The target is a DUF1579 domain-containing protein from Sphingobacterium.

Target sequence: MTMNKIKDSNYHKFIGKWRTSGEVRVGAKKLPLVGVDSYEFILNDNCILHKADVHIGGEHSETFEMITMLPGDKVKMQYANSRGESGLMTGNLINNMFTIEGDGIKFNGQMNNDYSVLVGHWYLLSENGDWEQFITLKLEKY

Starting minibinder: MSRRRRLIRRALALARHIRRVYGRYMGYDDRLLLELARREVEEMRASGSGSEEELEEFLEFLRFLERRGRRARRKAERRR

In silico complex, binder last:
């Protein structure tokens, strides 16, 4: 069951460059998150390369993420970052609601109708089974 | 030593412990949050800023990260 190319999916809505702003909760403080995100088709339009280049409280953080189609219009998101870490998450974009699920971490966000703004939150799973919000993000296409 | 100084010492010691014991099992957001927390506590120590209540919140945050690290290590050990 091979899906259509990612270029023909709802994920084309991500393509472009985005100005990124937000906050990261760290203990008693909320540190500003500022930077850029970009999404572009690569590998014969079979993948999206997502790059994030942000500063969180002055700390520079870079992430490369390859996004590929999964059955059911989901995407596999394989990332690596400037701290030498890597991982795998699953994304889903339905009715302009974008969700990402990983191991003990998740994202919920909403894209506006002309695909120029995405707002959302990242959560960490607590020992009690509660999801604790720790990042609020806004991406604005430019 | 004052309660504030004791709280700072505890927070920095806990951050080092988490990094050493759980760092290789933790995800990228957890490791970043740990480093940011350590830096904020160090800044409070250096500047003399930060209340005891803020330091208690940093300790709670670090304990939260420690529990996530323990969970991650347990999962890694079960994968064989």
């Amino acid at each position: 069951m091979t899906m259509n190319k990612i270029k023909d999916s709802n994920y084309h809505k991500f393509i472009g460059k985005w100005r990124t702003s937000g906050e990261v909760r760290v203990g008693a403080k909320k540190l500003p998150l500022v930077g850029v995100d970009s999404y572009e088709f690569i590998l014969n339009d079979n993948c999206i390369l997502h790059k994030a280049d942000v500063h969180i409280g002055g700390e520079h953080s870079e992430t490369f993420e390859m996004i590929t189609m999964l059955p059911g219009d989901k995407v596999k998101m394989q990332y690596a970052n400037s701290r030498g870490e890597s991982g795998l998450m699953t994304g889903n974009l339905i009715n302009n609601m974008f969700t990402i699920e990983g191991d003990g971490i998740k994202f919920n966000g909403q894209m506006n109708n002309d695909y120029s703004v995405l707002v959302g939150h990242w959560y960490l799973l607590s020992e009690n089974g509660d999801w604790e919000q720790f990042i609020t993000l806004k991406l604005e296409k430019y | 030593m004052s309660r504030r100084r004791r709280l700072i010492r505890r927070a920095l010691a806990l951050a080092r412990h988490i990094r050493r014991v759980y760092g290789r099992y933790m995800g990228y957001d957890d490791r970043l949050l740990l480093e940011l927390a350590r830096r904020e506590v160090e800044e409070m120590r250096a500047s003399g800023s930060g209340s005891e209540e803020e330091l208690e919140e940093f300790l709670e945050f670090l304990r939260f990260l420690e529990r996530r690290g323990r969970r991650a290590r347990r999962k890694a050990e079960r994968r064989r």

All structures and binding effects here are computed rather than measured, so they may be mistaken.

## R39H and R68H

Q: What happens when histidine replaces the binder's Arg39 in helix 2 and Arg68 in helix 3?

A: Predicted binding is much weaker. His39 loses the salt bridge to target Glu59. His68 still touches target Leu124 and hydrogen-bonds to the Leu125 backbone, but gives up the bond to the Gly104 backbone. Shorter and mostly uncharged, histidine may be a poor substitute at either site.

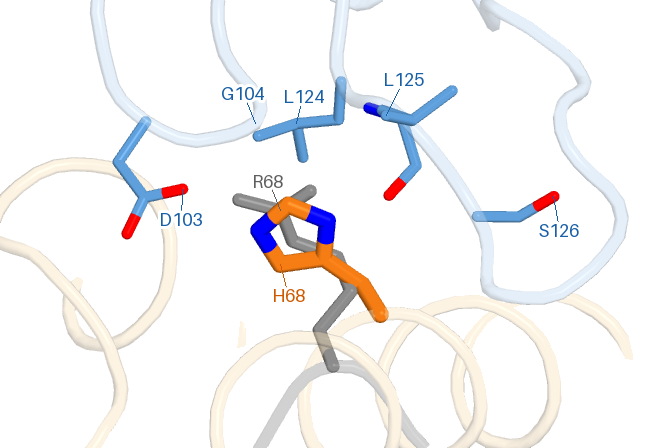
R68H near target Gly104, Leu124 and Leu125, with the old side chain in gray, the new one in orange and target residues in blue. Throughout, dashed lines are the polar contacts of just the one model drawn; the text counts only contacts that most of the models share.

## L33F and F61L

Q: Can Leu33 in helix 2 and Phe61 in helix 3 trade side chains?

A: The exchange is expected to reduce affinity sharply. In the parent sequence, Leu33 rests against target Phe134, and Phe61 against target Val26 and Gly27. The mutant cannot be placed reliably on the target, suggesting that shape matters as well as hydrophobicity.

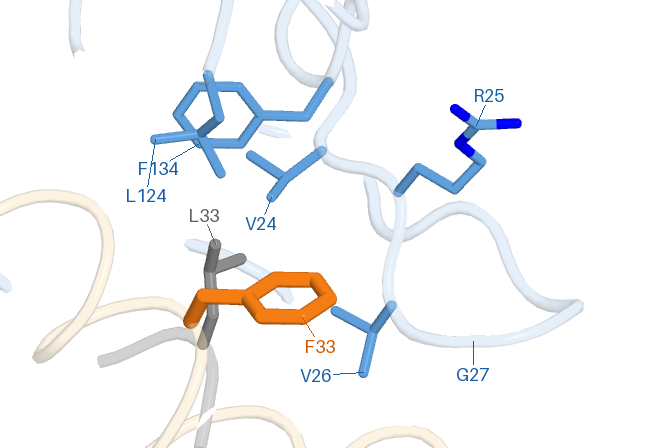
L33F with target Val26, Leu124 and Phe134.

## R67A

Q: What does trimming Arg67 in helix 3 to alanine do?

A: It is expected to enhance affinity, and R67A joins the parent sequence. Arg67 forms a salt bridge with target Glu127, while Ala67 simply touches that residue. The contacts do not explain the gain, though alanine's preference for helices might outweigh the lost charge pair.

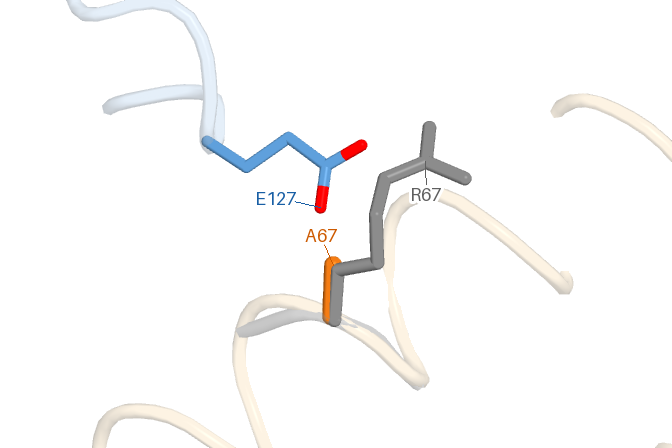
R67A beside target Glu127.

## R68W

Q: How does tryptophan fare in place of the binder's Arg68?

A: Predicted binding is weaker. Trp68 lies against target Gly104 and Leu124 and keeps the hydrogen bond to the Leu125 backbone, but like histidine it loses the bond to Gly104. Arginine's branched tip probably suits this patch because it can reach separate backbone oxygens.

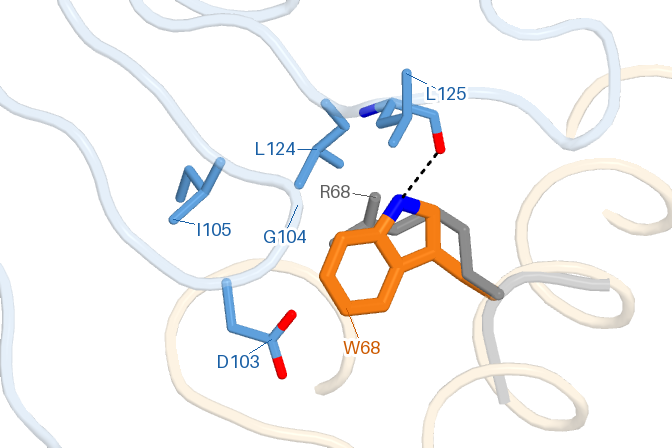
R68W among target Gly104, Leu124 and Leu125.

## R70G

Q: What if Arg70 in helix 3 becomes glycine?

A: Predicted binding is far weaker, with no dependable bound structure. Arg70 only grazes target Glu127, so that contact seems too slight to be the cause. More likely, flexible glycine loosens the helix that presents the binder's Phe64 and Arg68.

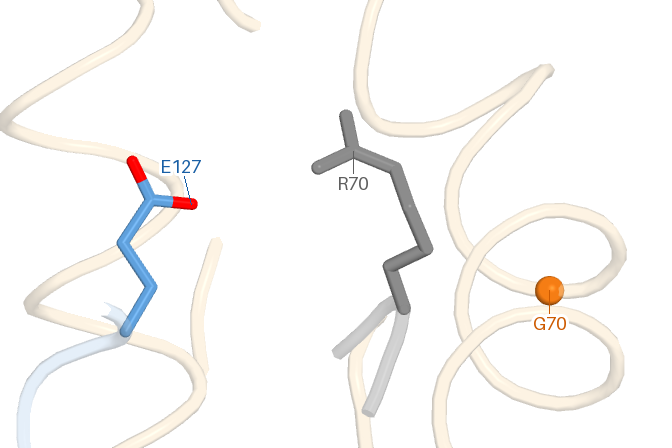
R70G overlaid on the parent's pose near target Glu127.

## L36S and F58V

Q: What comes of shrinking Leu36 in helix 2 to serine and Phe58 in helix 3 to valine?

A: These swaps are expected to reduce affinity greatly. Leu36 nestles among target Val26, Leu31 and Ile56, while Phe58 covers the target's turn from Val26 to Lys29. The mutant finds no convincing fit, plausibly because too much nonpolar surface is gone. Either swap could be responsible.

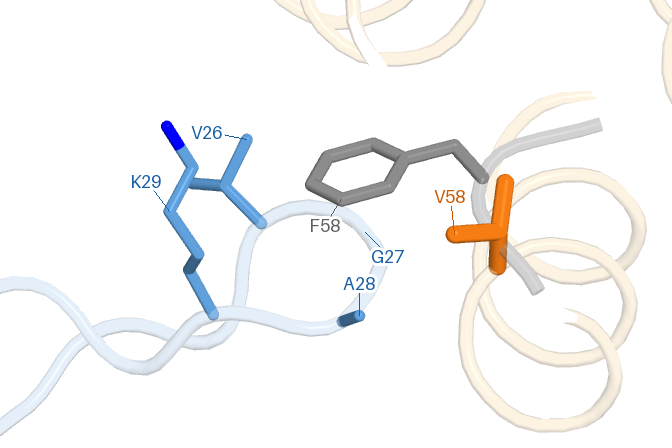
F58V beside target Val26 through Lys29.

## E54R and F61I

Q: How does helix 3 respond to arginine at position 54 and isoleucine at 61?

A: The mutant's predicted binding is much weaker, and its placement is uncertain. In the parent sequence, Glu54 touches target Ala28, and Phe61 lies over target Val26 and Gly27. Isoleucine may cover glycine less well than a flat ring does, or the charge reversal may be unfavorable.

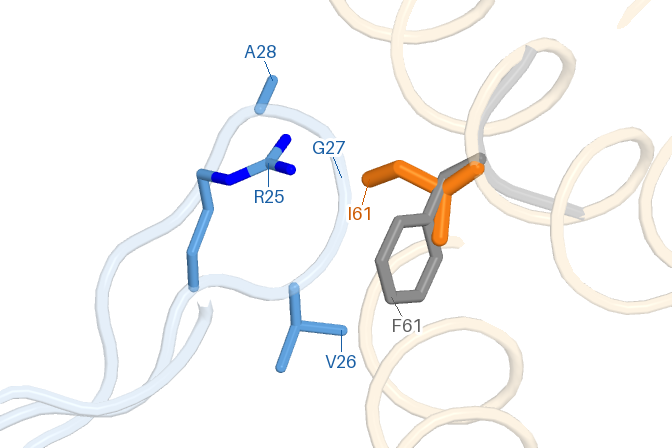
F61I superimposed on the parent's pose by target Val26 and Gly27.

## R39E and E40K

Q: What if the neighboring charges of Arg39 and Glu40 in helix 2 are reversed?

A: The reversal is expected to reduce affinity substantially. Where Arg39 pairs with target Glu59, Glu39 brings a like charge close, which probably repels it. Lys40 rests on target Leu31, and binder Glu54 gains a salt bridge to target Lys29, apparently without making up the loss.

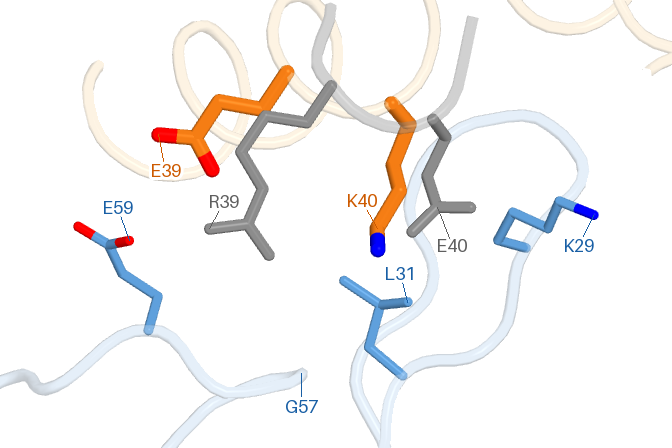
R39E and E40K with target Lys29, Leu31 and Glu59.

## E40K

Q: What does E40K do alone?

A: Predicted binding is weaker than for the parent sequence. Glu40 only brushes target Lys29 and Leu31, whereas Lys40 settles against Leu31, and binder Glu54 again pairs with Lys29. Extra positive charge near that target lysine may be the cost. The double mutant's larger drop suggests that R39E adds its own penalty.

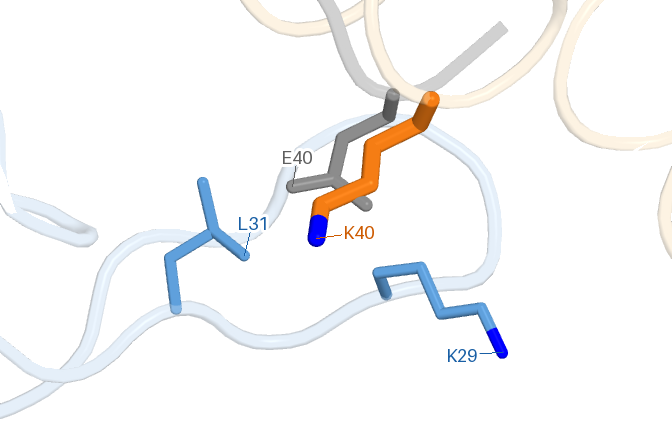
E40K next to target Lys29 and Leu31.

## D30P and F61E

Q: What follows from proline at position 30 in helix 2 and glutamate at 61 in helix 3?

A: Predicted binding is far weaker, and no trustworthy complex emerges. Asp30 has only a glancing contact with target Leu124, but proline could distort the helix. Glu61 would put a charge where phenylalanine covers target Val26 and Gly27. This mutant cannot separate the effects.

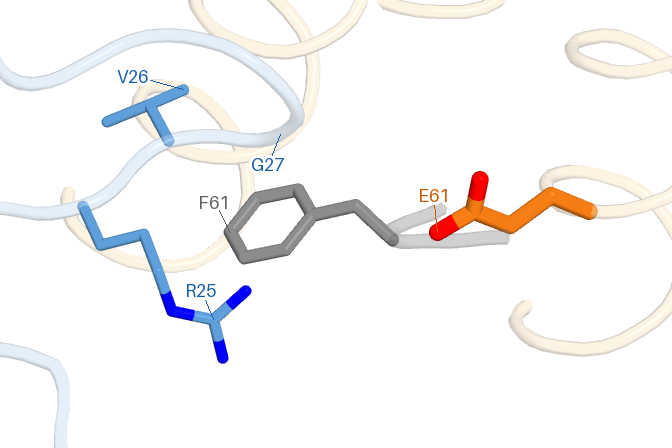
F61E laid over the parent's pose near target Arg25, Val26 and Gly27.

## F58W

Q: How does a larger aromatic ring perform at binder position 58?

A: F58W is expected to reduce affinity severely, leaving the binding geometry unresolved. Phe58 fits against target Val26 through Lys29, and tryptophan's fused rings may be too bulky for that turn.

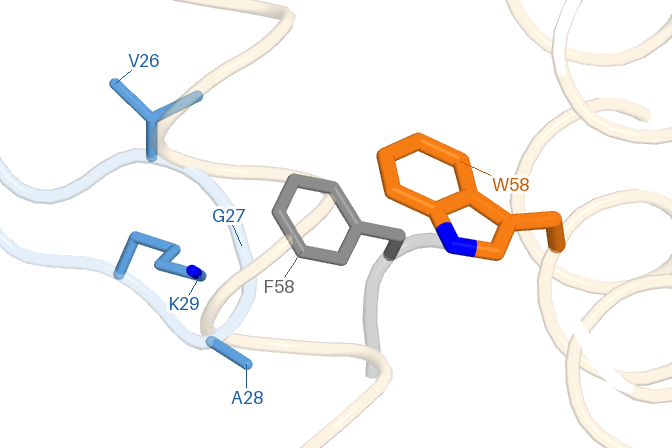
F58W overlaid on the parent's pose at target Val26 through Lys29.

## L32D

Q: What if aspartate replaces Leu32 in helix 2?

A: Predicted binding becomes much weaker, with no reliable placement. Leu32 leans on target Arg83, which might seem to invite an acidic partner. But target Glu59 and Glu85 are also nearby, so aspartate may meet repulsion while giving up leucine's nonpolar contact.

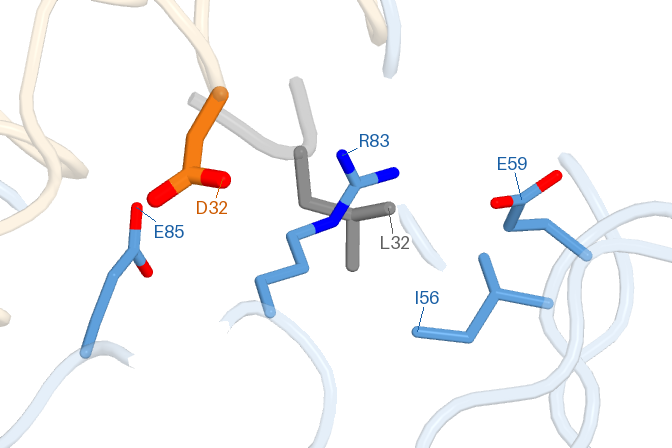
L32D set on the parent's pose among target Ile56, Glu59, Arg83 and Glu85.

## G27L and R39M

Q: What is the effect of leucine at the binder's loop residue Gly27, together with methionine at position 39?

A: The pair is expected to reduce affinity greatly, and the bound arrangement is unclear. Methionine cannot reproduce Arg39's salt bridge to target Glu59. Binder Gly27 scarcely reaches target Glu85, but its loop may need glycine's small size or backbone freedom.

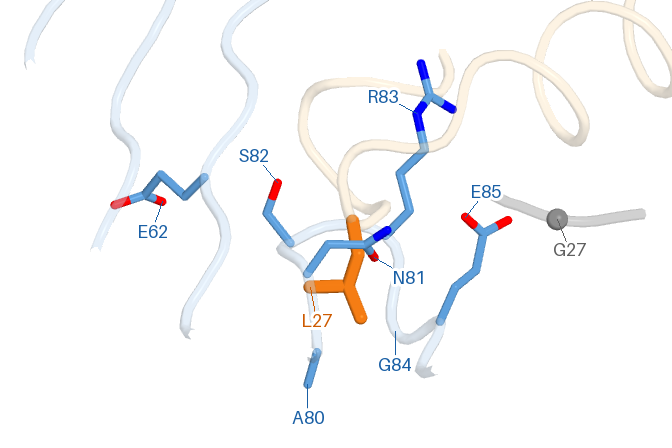
G27L superimposed on the parent's pose near target Asn81, Arg83 and Glu85.

## E35Q and A67H

Q: How do glutamine at position 35 in helix 2 and histidine at 67 in helix 3 fare together?

A: Predicted binding is much weaker. Glu35 has no lasting target contact, whereas Gln35 skims target Glu59 and Arg83, and His67 adds a hydrogen bond to target Glu127. These additions do not explain the loss, but the binder also shifts on the target, perhaps into a poorer fit.

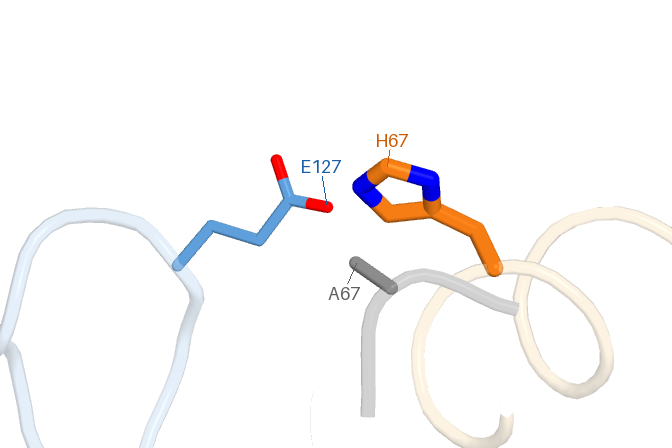
A67H beside target Glu127.

## L36W

Q: What happens when Leu36 in helix 2 grows to tryptophan?

A: The swap is expected to reduce affinity steeply, and no clear binding mode remains. Leucine sits among target Val26, Leu31 and Ile56, where tryptophan probably lacks room. Alongside the serine-containing mutant, this hints at a site suited to a medium-sized hydrophobic group.

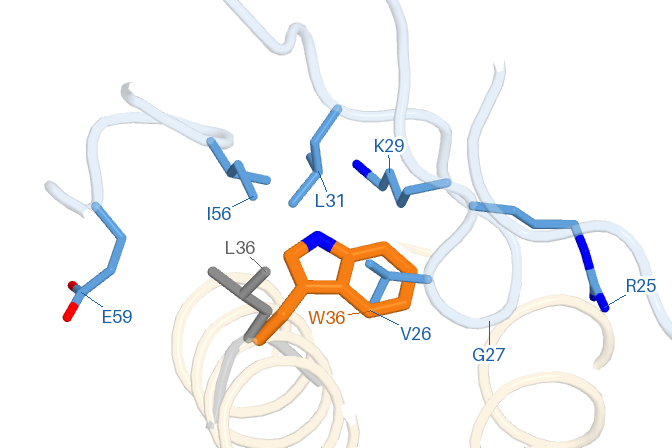
L36W placed on the parent's pose by target Val26, Leu31 and Ile56.

## R9E and D29F

Q: What about glutamate for Arg9 in helix 1 and phenylalanine for Asp29 in helix 2?

A: Predicted binding is stronger, and both swaps enter the parent sequence. Asp29 touches target Phe134, while Phe29 also reaches Ile105 and Ile135, so a nonpolar ring replaces a charge on a hydrophobic patch. Nearby, binder Leu36 trades target Ile56 for Gly57. Position 9 makes no persistent contact before or after, so D29F is the likelier cause, though it is not tested alone.

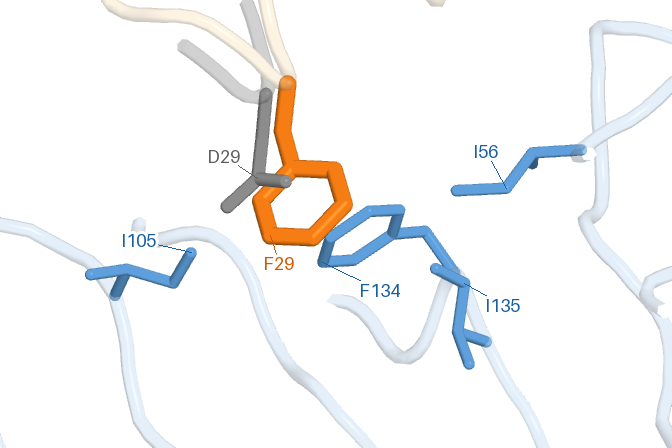
D29F with target Ile105, Phe134 and Ile135.

## Y28P and F58Y

Q: What changes with proline at position 28 in helix 2 and tyrosine at 58 in helix 3?

A: Predicted binding is about the same, so the parent sequence stays. Tyr28's hydrogen bonds to target Ser61 and Glu85 give way to Pro28 resting on Tyr79 and Glu85. Tyr58 covers target Val26 through Ala28 but loses Lys29. Binder Phe29 gains target Trp122, while binder Leu32 loses Ile56 and Glu59, so gains and losses may cancel.

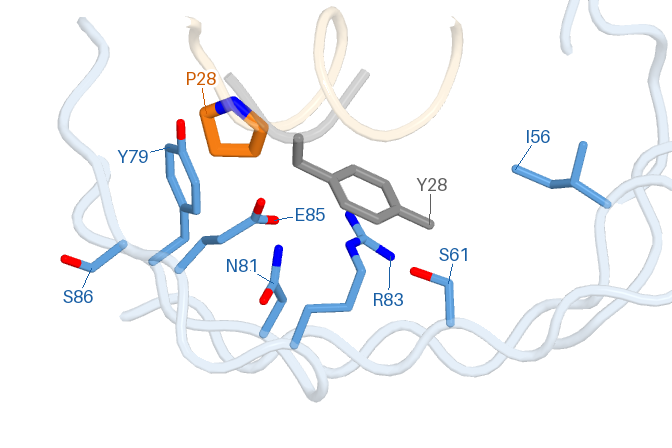
Y28P near target Ser61, Tyr79, Arg83 and Glu85.

## E57I

Q: What does isoleucine do in place of Glu57 in helix 3?

A: Affinity is expected to be essentially unchanged, and the swap is not kept. Ile57 retains the contact with target Ala28 and adds Gly27, while binder Arg39 loses a hydrogen bond to the target's Gly57 backbone. The extra nonpolar contact seems to bring little net benefit.

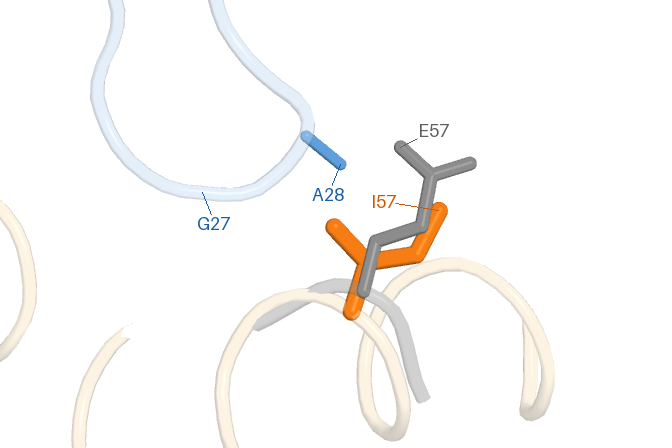
E57I beside target Gly27 and Ala28.

## What this target wants

The best design carries R9E, D29F and R67A, and its predicted binding is much stronger than the starting minibinder's.

Final sequence: MSRRRRLIERALALARHIRRVYGRYMGYFDRLLLELARREVEEMRASGSGSEEELEEFLEFLRFLEARGRRARRKAERRR

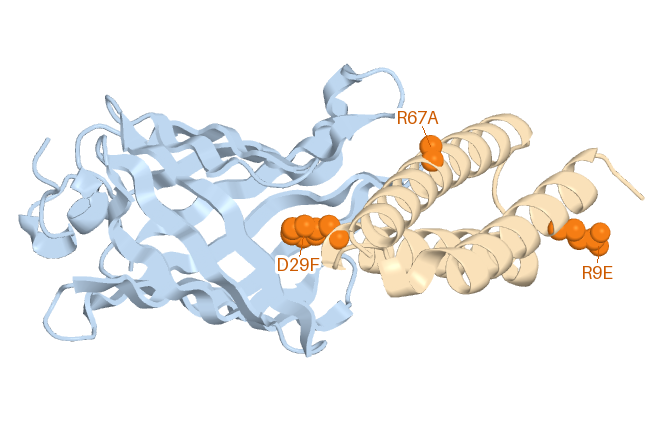
The final complex, with the target in pale blue, the binder in pale orange and the R9E, D29F and R67A side chains as orange spheres.

The predictions favor well-fitted hydrophobic side chains along binder helices 2 and 3. In helix 2, Phe29 covers target Ile105, Phe134 and Ile135, Leu33 also meets Phe134, Leu32 lies against Ile56 and Glu59, and Leu36 fits beside Val26 and Leu31. In helix 3, Phe58 and Phe61 cover the target's turn around Gly27, and the unvaried Phe64 rests by Leu124. Tyrosine appears tolerable at 58, at least alongside Y28P.

Around this core, they favor binder Arg39 opposite target Glu59, Glu40 near target Lys29, and Arg68 reaching the target backbone at Gly104 and Leu125. Binder Arg31 and Lys75, also unvaried, pair with target Glu85 and Asp103. At position 67, a small alanine is preferred even at the price of a salt bridge.

The predictions argue against tryptophan at binder positions 36, 58 or 68, acidic residues at 32 or 39, lysine at 40 and glycine at 70. Replacing Phe61 also looks risky, although that evidence comes entirely from double mutants.